# Nanobody substitutions against an ArsR family regulator

The target is an ArsR family transcriptional regulator from Rothia, or possibly one domain of it.

Target sequence: MKPVEDQSPEVLAAVYSFGNALRLAIIRRLQDGPKFRAEIIGDLDVSWTSASHQLQYLREQGLVIAEQVPGVGRPVRYSLDPERVDEVLQAFLAYFRGDSLDAP

Starting nanobody, the first parent sequence, numbered sequentially along the chain: QVQLQESGGGLVQAGGSLRLSCAASGSISNIKNTGWYRQAPGKEREFVATISSRGRTVYADSVKGRFTISRDNAKNTVYLQMNSLKPEDTAVYYCAVKGLIDPEDLLYTTYWGQGTQVTVSS

A model of the two together, with the target as the first chain:
């Protein structure tokens, strides 16, 4: 049975999250800490709808946490989940390198 | 709804120790992390420590090596062991839980306790 079938949910999360330029840019911008959507979009040339879809995908993978914070309109702030980011990255690297060992 | 009850605060001399407790009740599933924050008079609330559902801990630089956060899942309780206390640790300490508002929307919020006073005399 071949390497494609060894792709865990974490490996696939890496492929579709890190392998997409807009999603990767969102992840990169969140490395500095929590941000509101407008702060994440900033000077990226993307629509509000496209940004919302990409954020939703990253949230579904557990990479991004959306938190409702106090304020007018119940604003939502986004951050990375560092444990999930590390888990996904480490699974990807192990798969990419051909490492079949049970990692800790 | 999550309800948080802090305890363990009080007056202690510099160099002393205190152990704060945060007992959680209500709909406490899907907690992302639990943490401690503090607020001294006239200052903004600041981060102290967090522990994730998987046990990862993070500490503010000002407390590393002196404070330890831990969890007792059987009691739904998180602790902050504070050693080598200094007068600048004087503050109201708040327990905070980042928990899921709506599982379908994957939306979180922070629930806060009422706070417990810690006073460190010189």
């Amino acid at each position: 049975m071949k390497p494609v079938e060894d792709q865990s949910p974490e490996v696939l999360a890496a492929v579709y999250s890190f392998g997409n330029a807009l999603r990767l840019a969102i992840i990169r911008r969140l490395q500095d800490g929590p941000k509101f959507r407008a702060e994440i979009i900033g000077d990226l040339d993307v629509s509000w709808t496209s940004a919302s879809h990409q954020l939703q995908y990253l949230r579904e993978q557990g990479l991004v946490i959306a938190e409702q914070v106090p304020g007018v309109g119940r604003p939502v702030r986004y951050s990375l989940d560092p444990e999930r980011v590390d888990e996904v990255l480490q699974a990807f690297l192990a798969y990419f390198r051909g490492d079949s060992l049970d990692a800790p | 709804q999550v309800q948080l009850q802090e305890s363990g605060g009080g007056l202690v001399q510099a160099g002393g120790s205190l152990r704060l407790s945060c007992a959680a009740s209500g709909s406490i599933s899907n907690i992302k992390n639990t943490g401690w924050y503090r607020q001294a008079p006239g200052k903004e609330r600041e981060f102290v420590a967090t522990i994730s559902s998987r046990g990862r801990t993070v500490y503010a630089d000002s407390v590393k090596g002196r404070f330890t956060i831990s969890r007792d899942n059987a009691k739904n309780t998180v602790y902050l062991q504070m050693n080598s206390l200094k007068p600048e640790d004087t503050a109201v300490y708040y327990c905070a839980v980042k928990g899921l508002i709506d599982p379908e929307d994957l939306l979180y919020t922070t629930y806060w306790g009422q706070g417990t006073q810690v006073t460190v005399s010189s």

The structures and binding effects described here are all computed estimates, and only experiments could confirm them.

## CDR3 beside the target's strand

Problem: In trial 1, L107E puts an acidic side chain in the middle of the binder's CDR3, where the parent sequence has a greasy one. Does the loop accept it?

Solution: No, predicted affinity falls sharply, and the parent sequence stays. L107 packs against the target's A66, E67, Q68 and V76, a largely nonpolar patch with an acid at its edge. With E107 the model finds no placement it can trust. A likely reason is that a negative charge sits poorly against A66 and V76 and is repelled by E67.

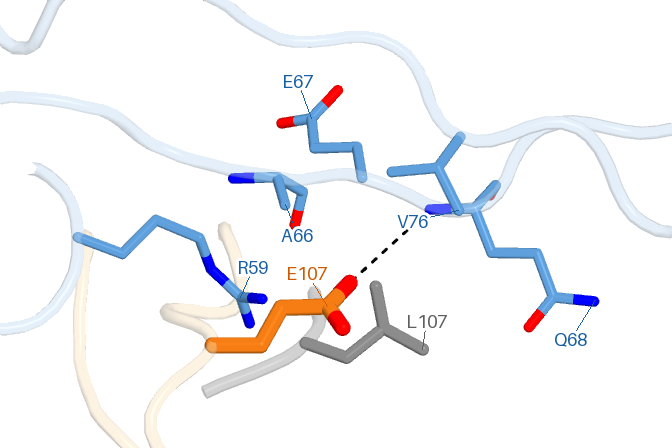
Close-up of L107E, with the old side chain in gray, the new one in orange and target residues R59, A66, E67, Q68 and V76 in blue. Throughout, dashed lines are the polar contacts of just the one model drawn; some don't hold up in repeat predictions, and the text doesn't count them.

Problem: Trial 2 combines R54K + L106Y + Y108T, one substitution in CDR2 and two in CDR3. How does the trio fare?

Solution: It is predicted to bind far more weakly, so none of the three is kept. In the parent sequence, R54 packs on the target's E83 and forms a salt bridge with E87. L106 hydrogen-bonds to R59 through its backbone and packs on E60, while Y108 packs on I65 and E67 and pairs backbone to backbone with A66 and Q68. The model can't place the triple variant reliably, and the trial can't say which substitution does the harm.

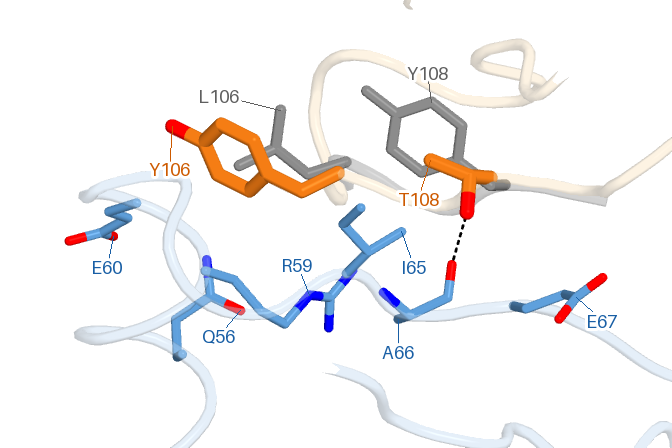
Close-up of Y108T and L106Y, with target residues Q56, R59, E60, I65, A66 and E67.

Problem: Trial 3 is K98L, near the start of CDR3. What follows when a charged side chain becomes a nonpolar one?

Solution: Predicted affinity rises, and L98 is carried forward in the new parent sequence. K98 forms a salt bridge with the target's E67; L98 gives that up and packs on the same residue instead. The gain suggests that close nonpolar packing is worth more here than the charge pair.

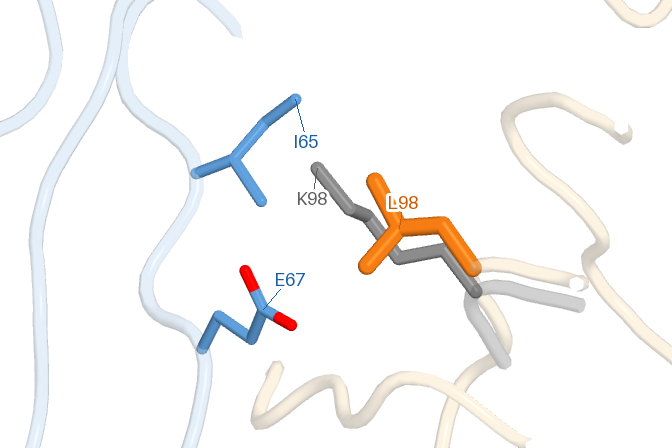
Close-up of K98L, with target residues I65 and E67.

Problem: Trial 4 makes R54K + L98R + L106G together, which returns a positive charge to position 98. Is the set tolerated?

Solution: The calculation strongly disfavors it, and the parent sequence is unchanged. Before the substitutions, R54 packs on E83 and pairs with E87, L98 packs on E67, and L106 holds R59 through its backbone while its side chain rests on E60. Afterwards no dependable pose emerges. Blame can't be divided among the three from this result alone.

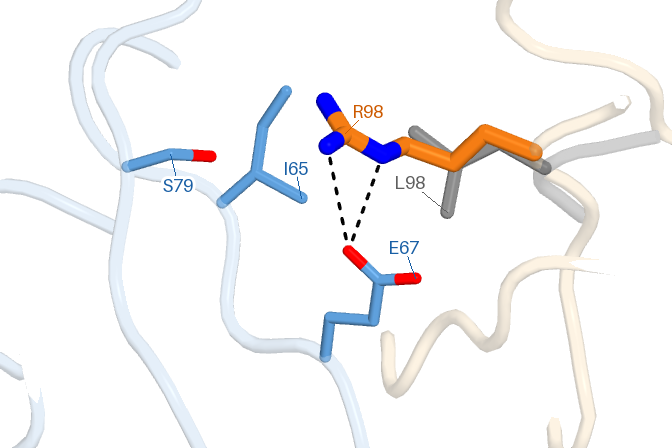
Close-up of L98R, with target residues I65, E67 and S79.

Problem: Trial 5 tests L106G by itself. Does CDR3 need a side chain at this position?

Solution: Apparently so, since the variant is predicted to bind far worse and L106 stays. The parent's leucine packs on the target's E60, and its backbone hydrogen-bonds to R59. With G106 the predicted placement is no longer trustworthy. Glycine has no side chain to pack and makes a loop more flexible, which may be why the arrangement is lost.

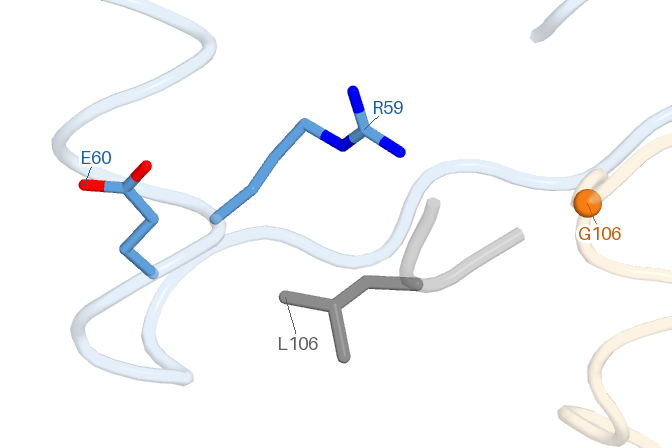
Close-up of L106G laid onto the earlier design's pose, with target residues R59 and E60.

## CDR2 around the target's P82

Problem: Trial 6 is T50I, at the start of CDR2. What does a larger, fully nonpolar side chain do there?

Solution: On its own it makes predicted affinity fall sharply, and T50 is retained. The parent's threonine has no lasting contact with the target, so no obvious interaction is being sacrificed. The model also gives no reliable pose for I50, which leaves the contacts unable to explain the drop.

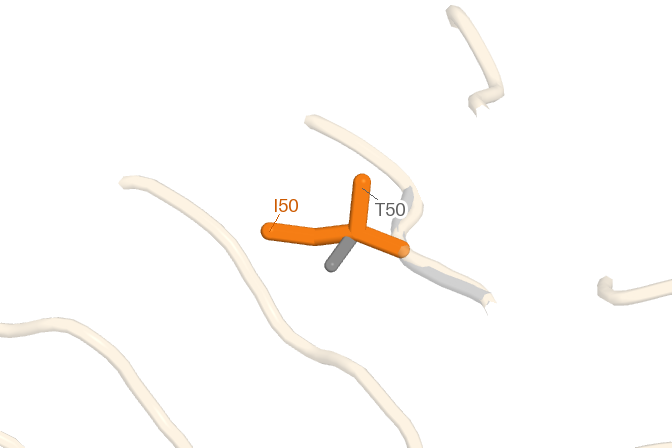
Close-up of T50I laid onto the earlier design's pose, with no target residue close enough to be drawn.

Problem: Trial 7 brings back T50I with two companions, as T50I + Y59F + G99I. Y59F is in CDR2 and G99I in CDR3. Does the company matter?

Solution: The trio is favored by the calculation, and all three substitutions join L98 in the parent sequence. T50, Y59 and G99 had no steady contact with the target. Now I50 packs on P82, F59 only grazes D32, and I99 still has no lasting contact. In the framework, Y37 gains packing on R77, and F47 on D32 and G33. The price is R54's salt bridge with E87, L107's packing on V76 and Y108's packing on E67. Nonpolar packing of I50 on P82 may contribute, but T50I fails alone, so the credit belongs to the set.

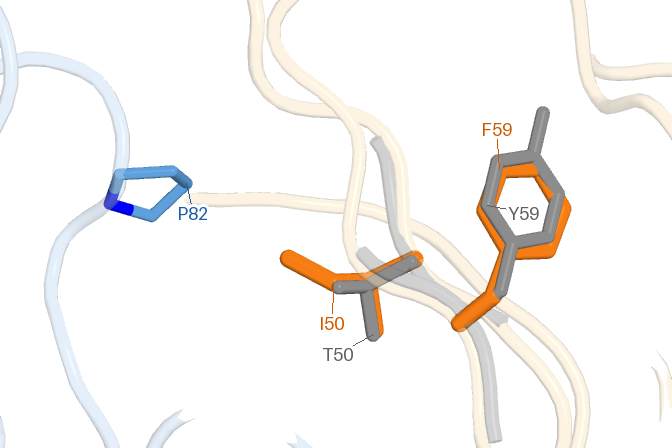
Close-up of T50I and Y59F, with the old binder laid onto the new pose and target residue P82.

## CDR3 and CDR2 between E67 and E83

Problem: Trial 8 is L98I, a swap between two nonpolar side chains of the same size in CDR3. Are they interchangeable?

Solution: Not according to the model, which predicts much weaker binding, so L98 stays. The leucine packs on the target's I65 and E67, whereas I98 makes only slight contact with I65. R54 gains a salt bridge with E83, but that doesn't make up the loss. Since size and polarity are matched, the difference probably lies in side-chain shape, as isoleucine branches closer to the backbone.

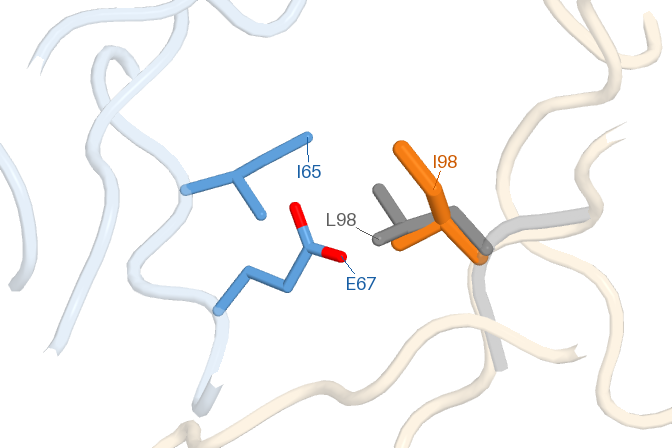
Close-up of L98I, with target residues I65 and E67.

Problem: Trial 9 is R54Y, in CDR2. Can an aromatic side chain stand in for arginine?

Solution: Predicted affinity falls sharply, and R54 remains. Oddly, the listed contacts are the same before and after: a backbone hydrogen bond to the target's E83 and packing on that residue. What changes is charge. Tyrosine is neutral, so it probably loses the general attraction that arginine has for an acidic neighbor.

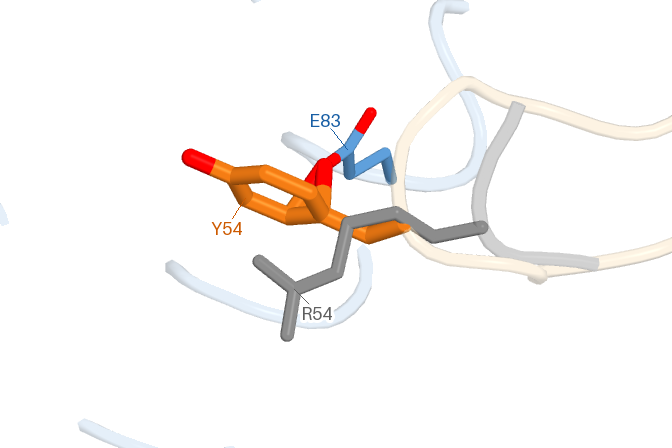
Close-up of R54Y, with target residue E83.

Problem: Trial 10 is T109R, late in CDR3. Does a long, charged side chain disturb the loop?

Solution: Hardly at all; the prediction is about level with the parent sequence, which is kept. T109's side chain hydrogen-bonds to the backbone of the target's Q68. R109 still hydrogen-bonds to Q68, though no longer to its backbone. One polar contact seems to replace another at little cost.

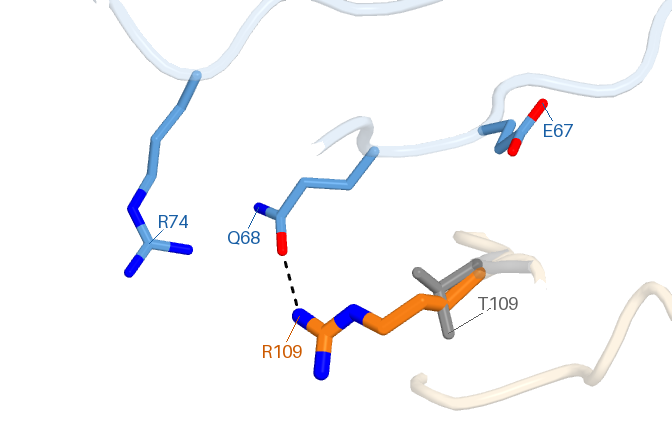
Close-up of T109R, with target residues E67, Q68 and R74.

Problem: Trial 11 is L106R, at the CDR3 position where glycine was tried earlier. How does arginine compare with leucine?

Solution: The two come out about equal in predicted affinity, so the parent sequence is not replaced. L106 hydrogen-bonds to the target's R59 through its backbone. R106 loses that bond and touches R59 and A66 only lightly. The contacts alone would suggest a loss, and they don't show what offsets it.

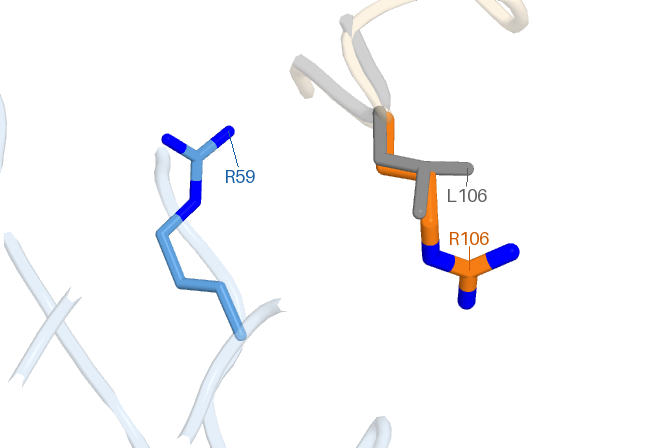
Close-up of L106R, with target residue R59.

Problem: Trial 12 joins R54N + G55Y in CDR2 with T109H in CDR3. What is the combined effect?

Solution: The combination is predicted to bind more weakly, and none of it is kept. N54 still packs on the target's E83 but loses the backbone hydrogen bond there. G55 brushes E83, while Y55 has no steady contact. H109 trades the hydrogen bond to Q68's backbone for light touches on E67 and Q68. Nearby, S52 loses its hydrogen bond and packing on E83, and L107 its packing on Q68. The weaker grip on E83 fits the result, but no single substitution can be blamed.

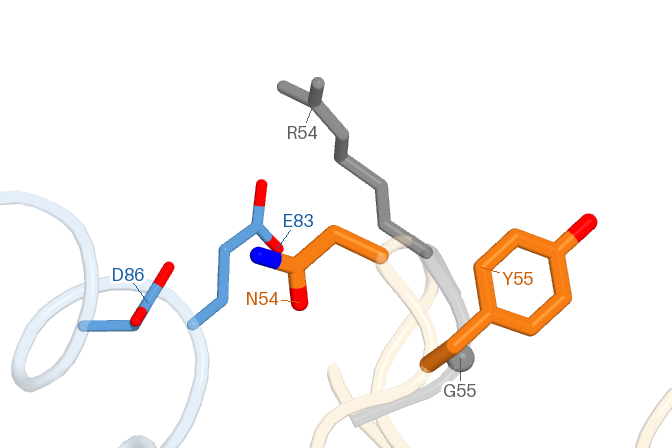
Close-up of R54N and G55Y, with target residues E83 and D86.

## The two loops from E83 to R59

Problem: Trial 13 is S53T, which adds one methyl group in CDR2. Is there room for it?

Solution: The change is close to neutral in the calculation, and S53 stays. The parent's serine hydrogen-bonds to the target's E83 through both backbone and side chain; T53 only skims that residue. Losing those bonds without a clear penalty suggests they add little, perhaps because other CDR2 residues also hold E83.

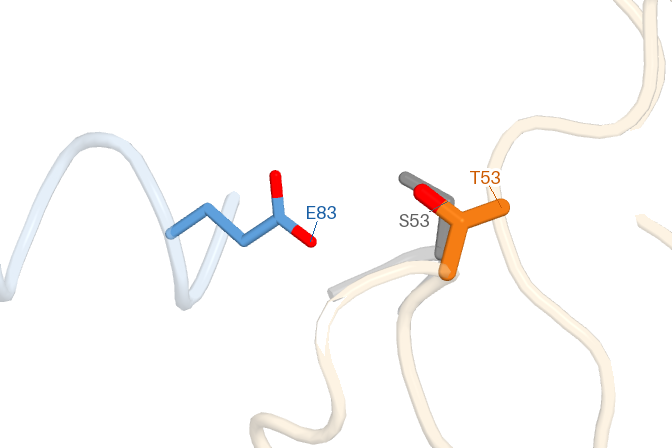
Close-up of S53T, with target residue E83.

Problem: Trial 14 combines S52I + V58A in CDR2 with T109P in CDR3. Does the interface survive all three?

Solution: It is predicted to bind far worse, and the parent sequence stands. There, S52 hydrogen-bonds to and packs on the target's E83, V58 packs on P82, and T109's side chain hydrogen-bonds to Q68's backbone. The variant has no pose worth trusting. I52 and P109 can't make the side-chain hydrogen bonds of the residues they replace, and A58 offers less to pack, but the separate costs are unknown.

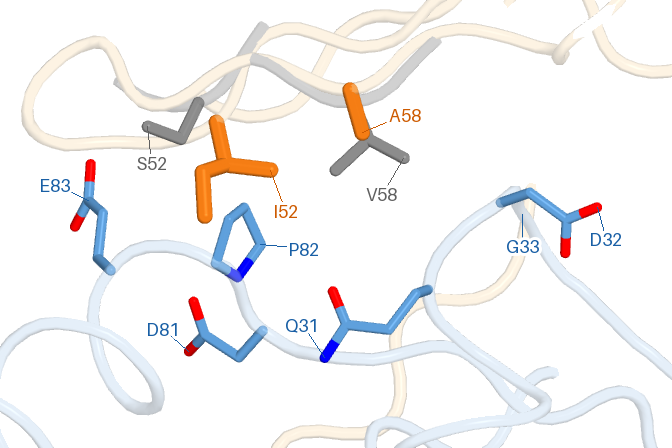
Close-up of V58A and S52I laid onto the earlier design's pose, with target residues Q31, D32, G33, D81, P82 and E83.

Problem: Trial 15 is L98R, now alone. Can arginine at this CDR3 position pair with the target and still pack?

Solution: It does both, yet predicted affinity falls, and L98 is kept. R98 packs on I65 and E67 as leucine does and adds a salt bridge with E67. However, the whole pose shifts. Y37 leaves R77, and F47 moves from D32 and G33 to P82. I50 gains packing on E83, and R54 a salt bridge with it. A likely reading is that fitting the bulkier, charged side chain costs more than the new charge pairs return.

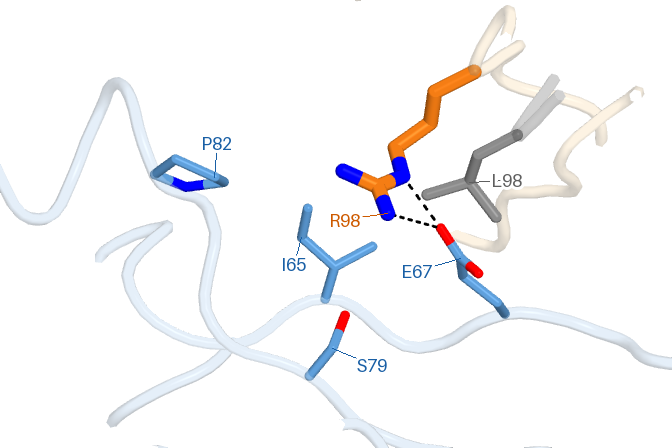
Close-up of L98R, with target residues I65, E67, S79 and P82.

Problem: Trial 16 is Y108N, in the stretch of CDR3 that runs beside the target's strand. Is the aromatic ring needed?

Solution: The prediction says it is, with much weaker binding for N108, so Y108 remains. The contacts don't show why. Packing on I65 and the backbone pairing with A66 and Q68 both persist, and N108 even adds a side-chain hydrogen bond to A66's backbone. Perhaps the smaller, polar asparagine covers the nonpolar I65 less well.

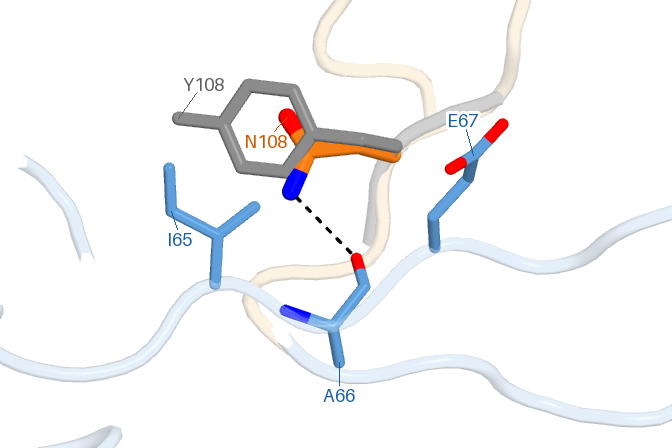
Close-up of Y108N, with target residues I65, A66 and E67.

Problem: Trial 17 is L106Y, this time without partners. Does tyrosine suit this CDR3 position?

Solution: It is disfavored by the calculation, and L106 stays. The backbone hydrogen bond to the target's R59 gives way to light touches on R59 and A66. R106 showed much the same contacts without a clear penalty, so the lost bond can't be the whole explanation. Tyrosine's rigid ring may simply fit less easily.

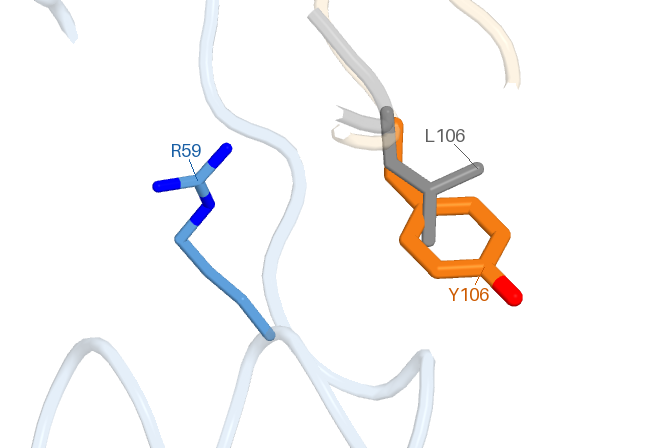
Close-up of L106Y, with target residue R59.

Problem: Trial 18 is R56V, in CDR2. What if this arginine becomes a small nonpolar residue?

Solution: Binding is predicted to be far weaker, and R56 is retained. The arginine packs on the target's P82, E83 and D86 and forms a salt bridge with D86. V56 keeps the packing on P82 and E83 but loses D86 entirely. R54 gains a salt bridge with E83, which isn't enough to compensate. Loss of the charge pair with D86 is the likeliest cause.

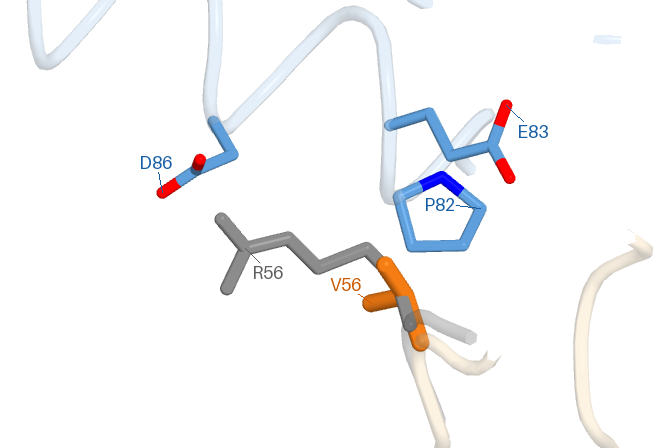
Close-up of R56V, with target residues P82, E83 and D86.

## The assembled interface

The best design overall carries K98L + T50I + Y59F + G99I, and its predicted affinity is far above that of the starting nanobody. The model is moderately confident in its interface.

Final sequence: QVQLQESGGGLVQAGGSLRLSCAASGSISNIKNTGWYRQAPGKEREFVAIISSRGRTVFADSVKGRFTISRDNAKNTVYLQMNSLKPEDTAVYYCAVLILIDPEDLLYTTYWGQGTQVTVSS

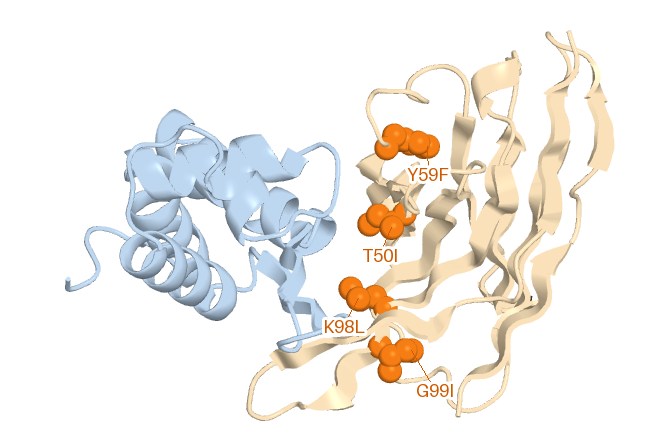
The whole final complex, with the target in pale blue, the binder in pale orange and the side chains that differ from the start as orange spheres.

## What this target wants from a binder

The predictions favor a nonpolar CDR3 core facing the target's I65, A66 and E67. Position 98 wants leucine specifically: lysine, isoleucine and arginine all do worse. Position 107 should stay nonpolar, with no acid near E67. Position 108 favors tyrosine, even though asparagine preserves its main contacts.

CDR2 should meet the acidic E83 and D86 with positive charge. R56 pairs with D86, and valine there is costly. R54 should not become tyrosine; lysine and asparagine appeared only in losing combinations, so their own effects remain open. Isoleucine at position 50 can pack on P82, but it helps only alongside Y59F and G99I, and the share of each is unresolved.

Some positions are more forgiving. S53 accepts threonine, and T109 accepts arginine. Position 106 takes leucine or arginine about equally, but not glycine, and tyrosine is worse. The predictions also warn against counting contacts: an added salt bridge or hydrogen bond doesn't rescue a side chain that fits poorly.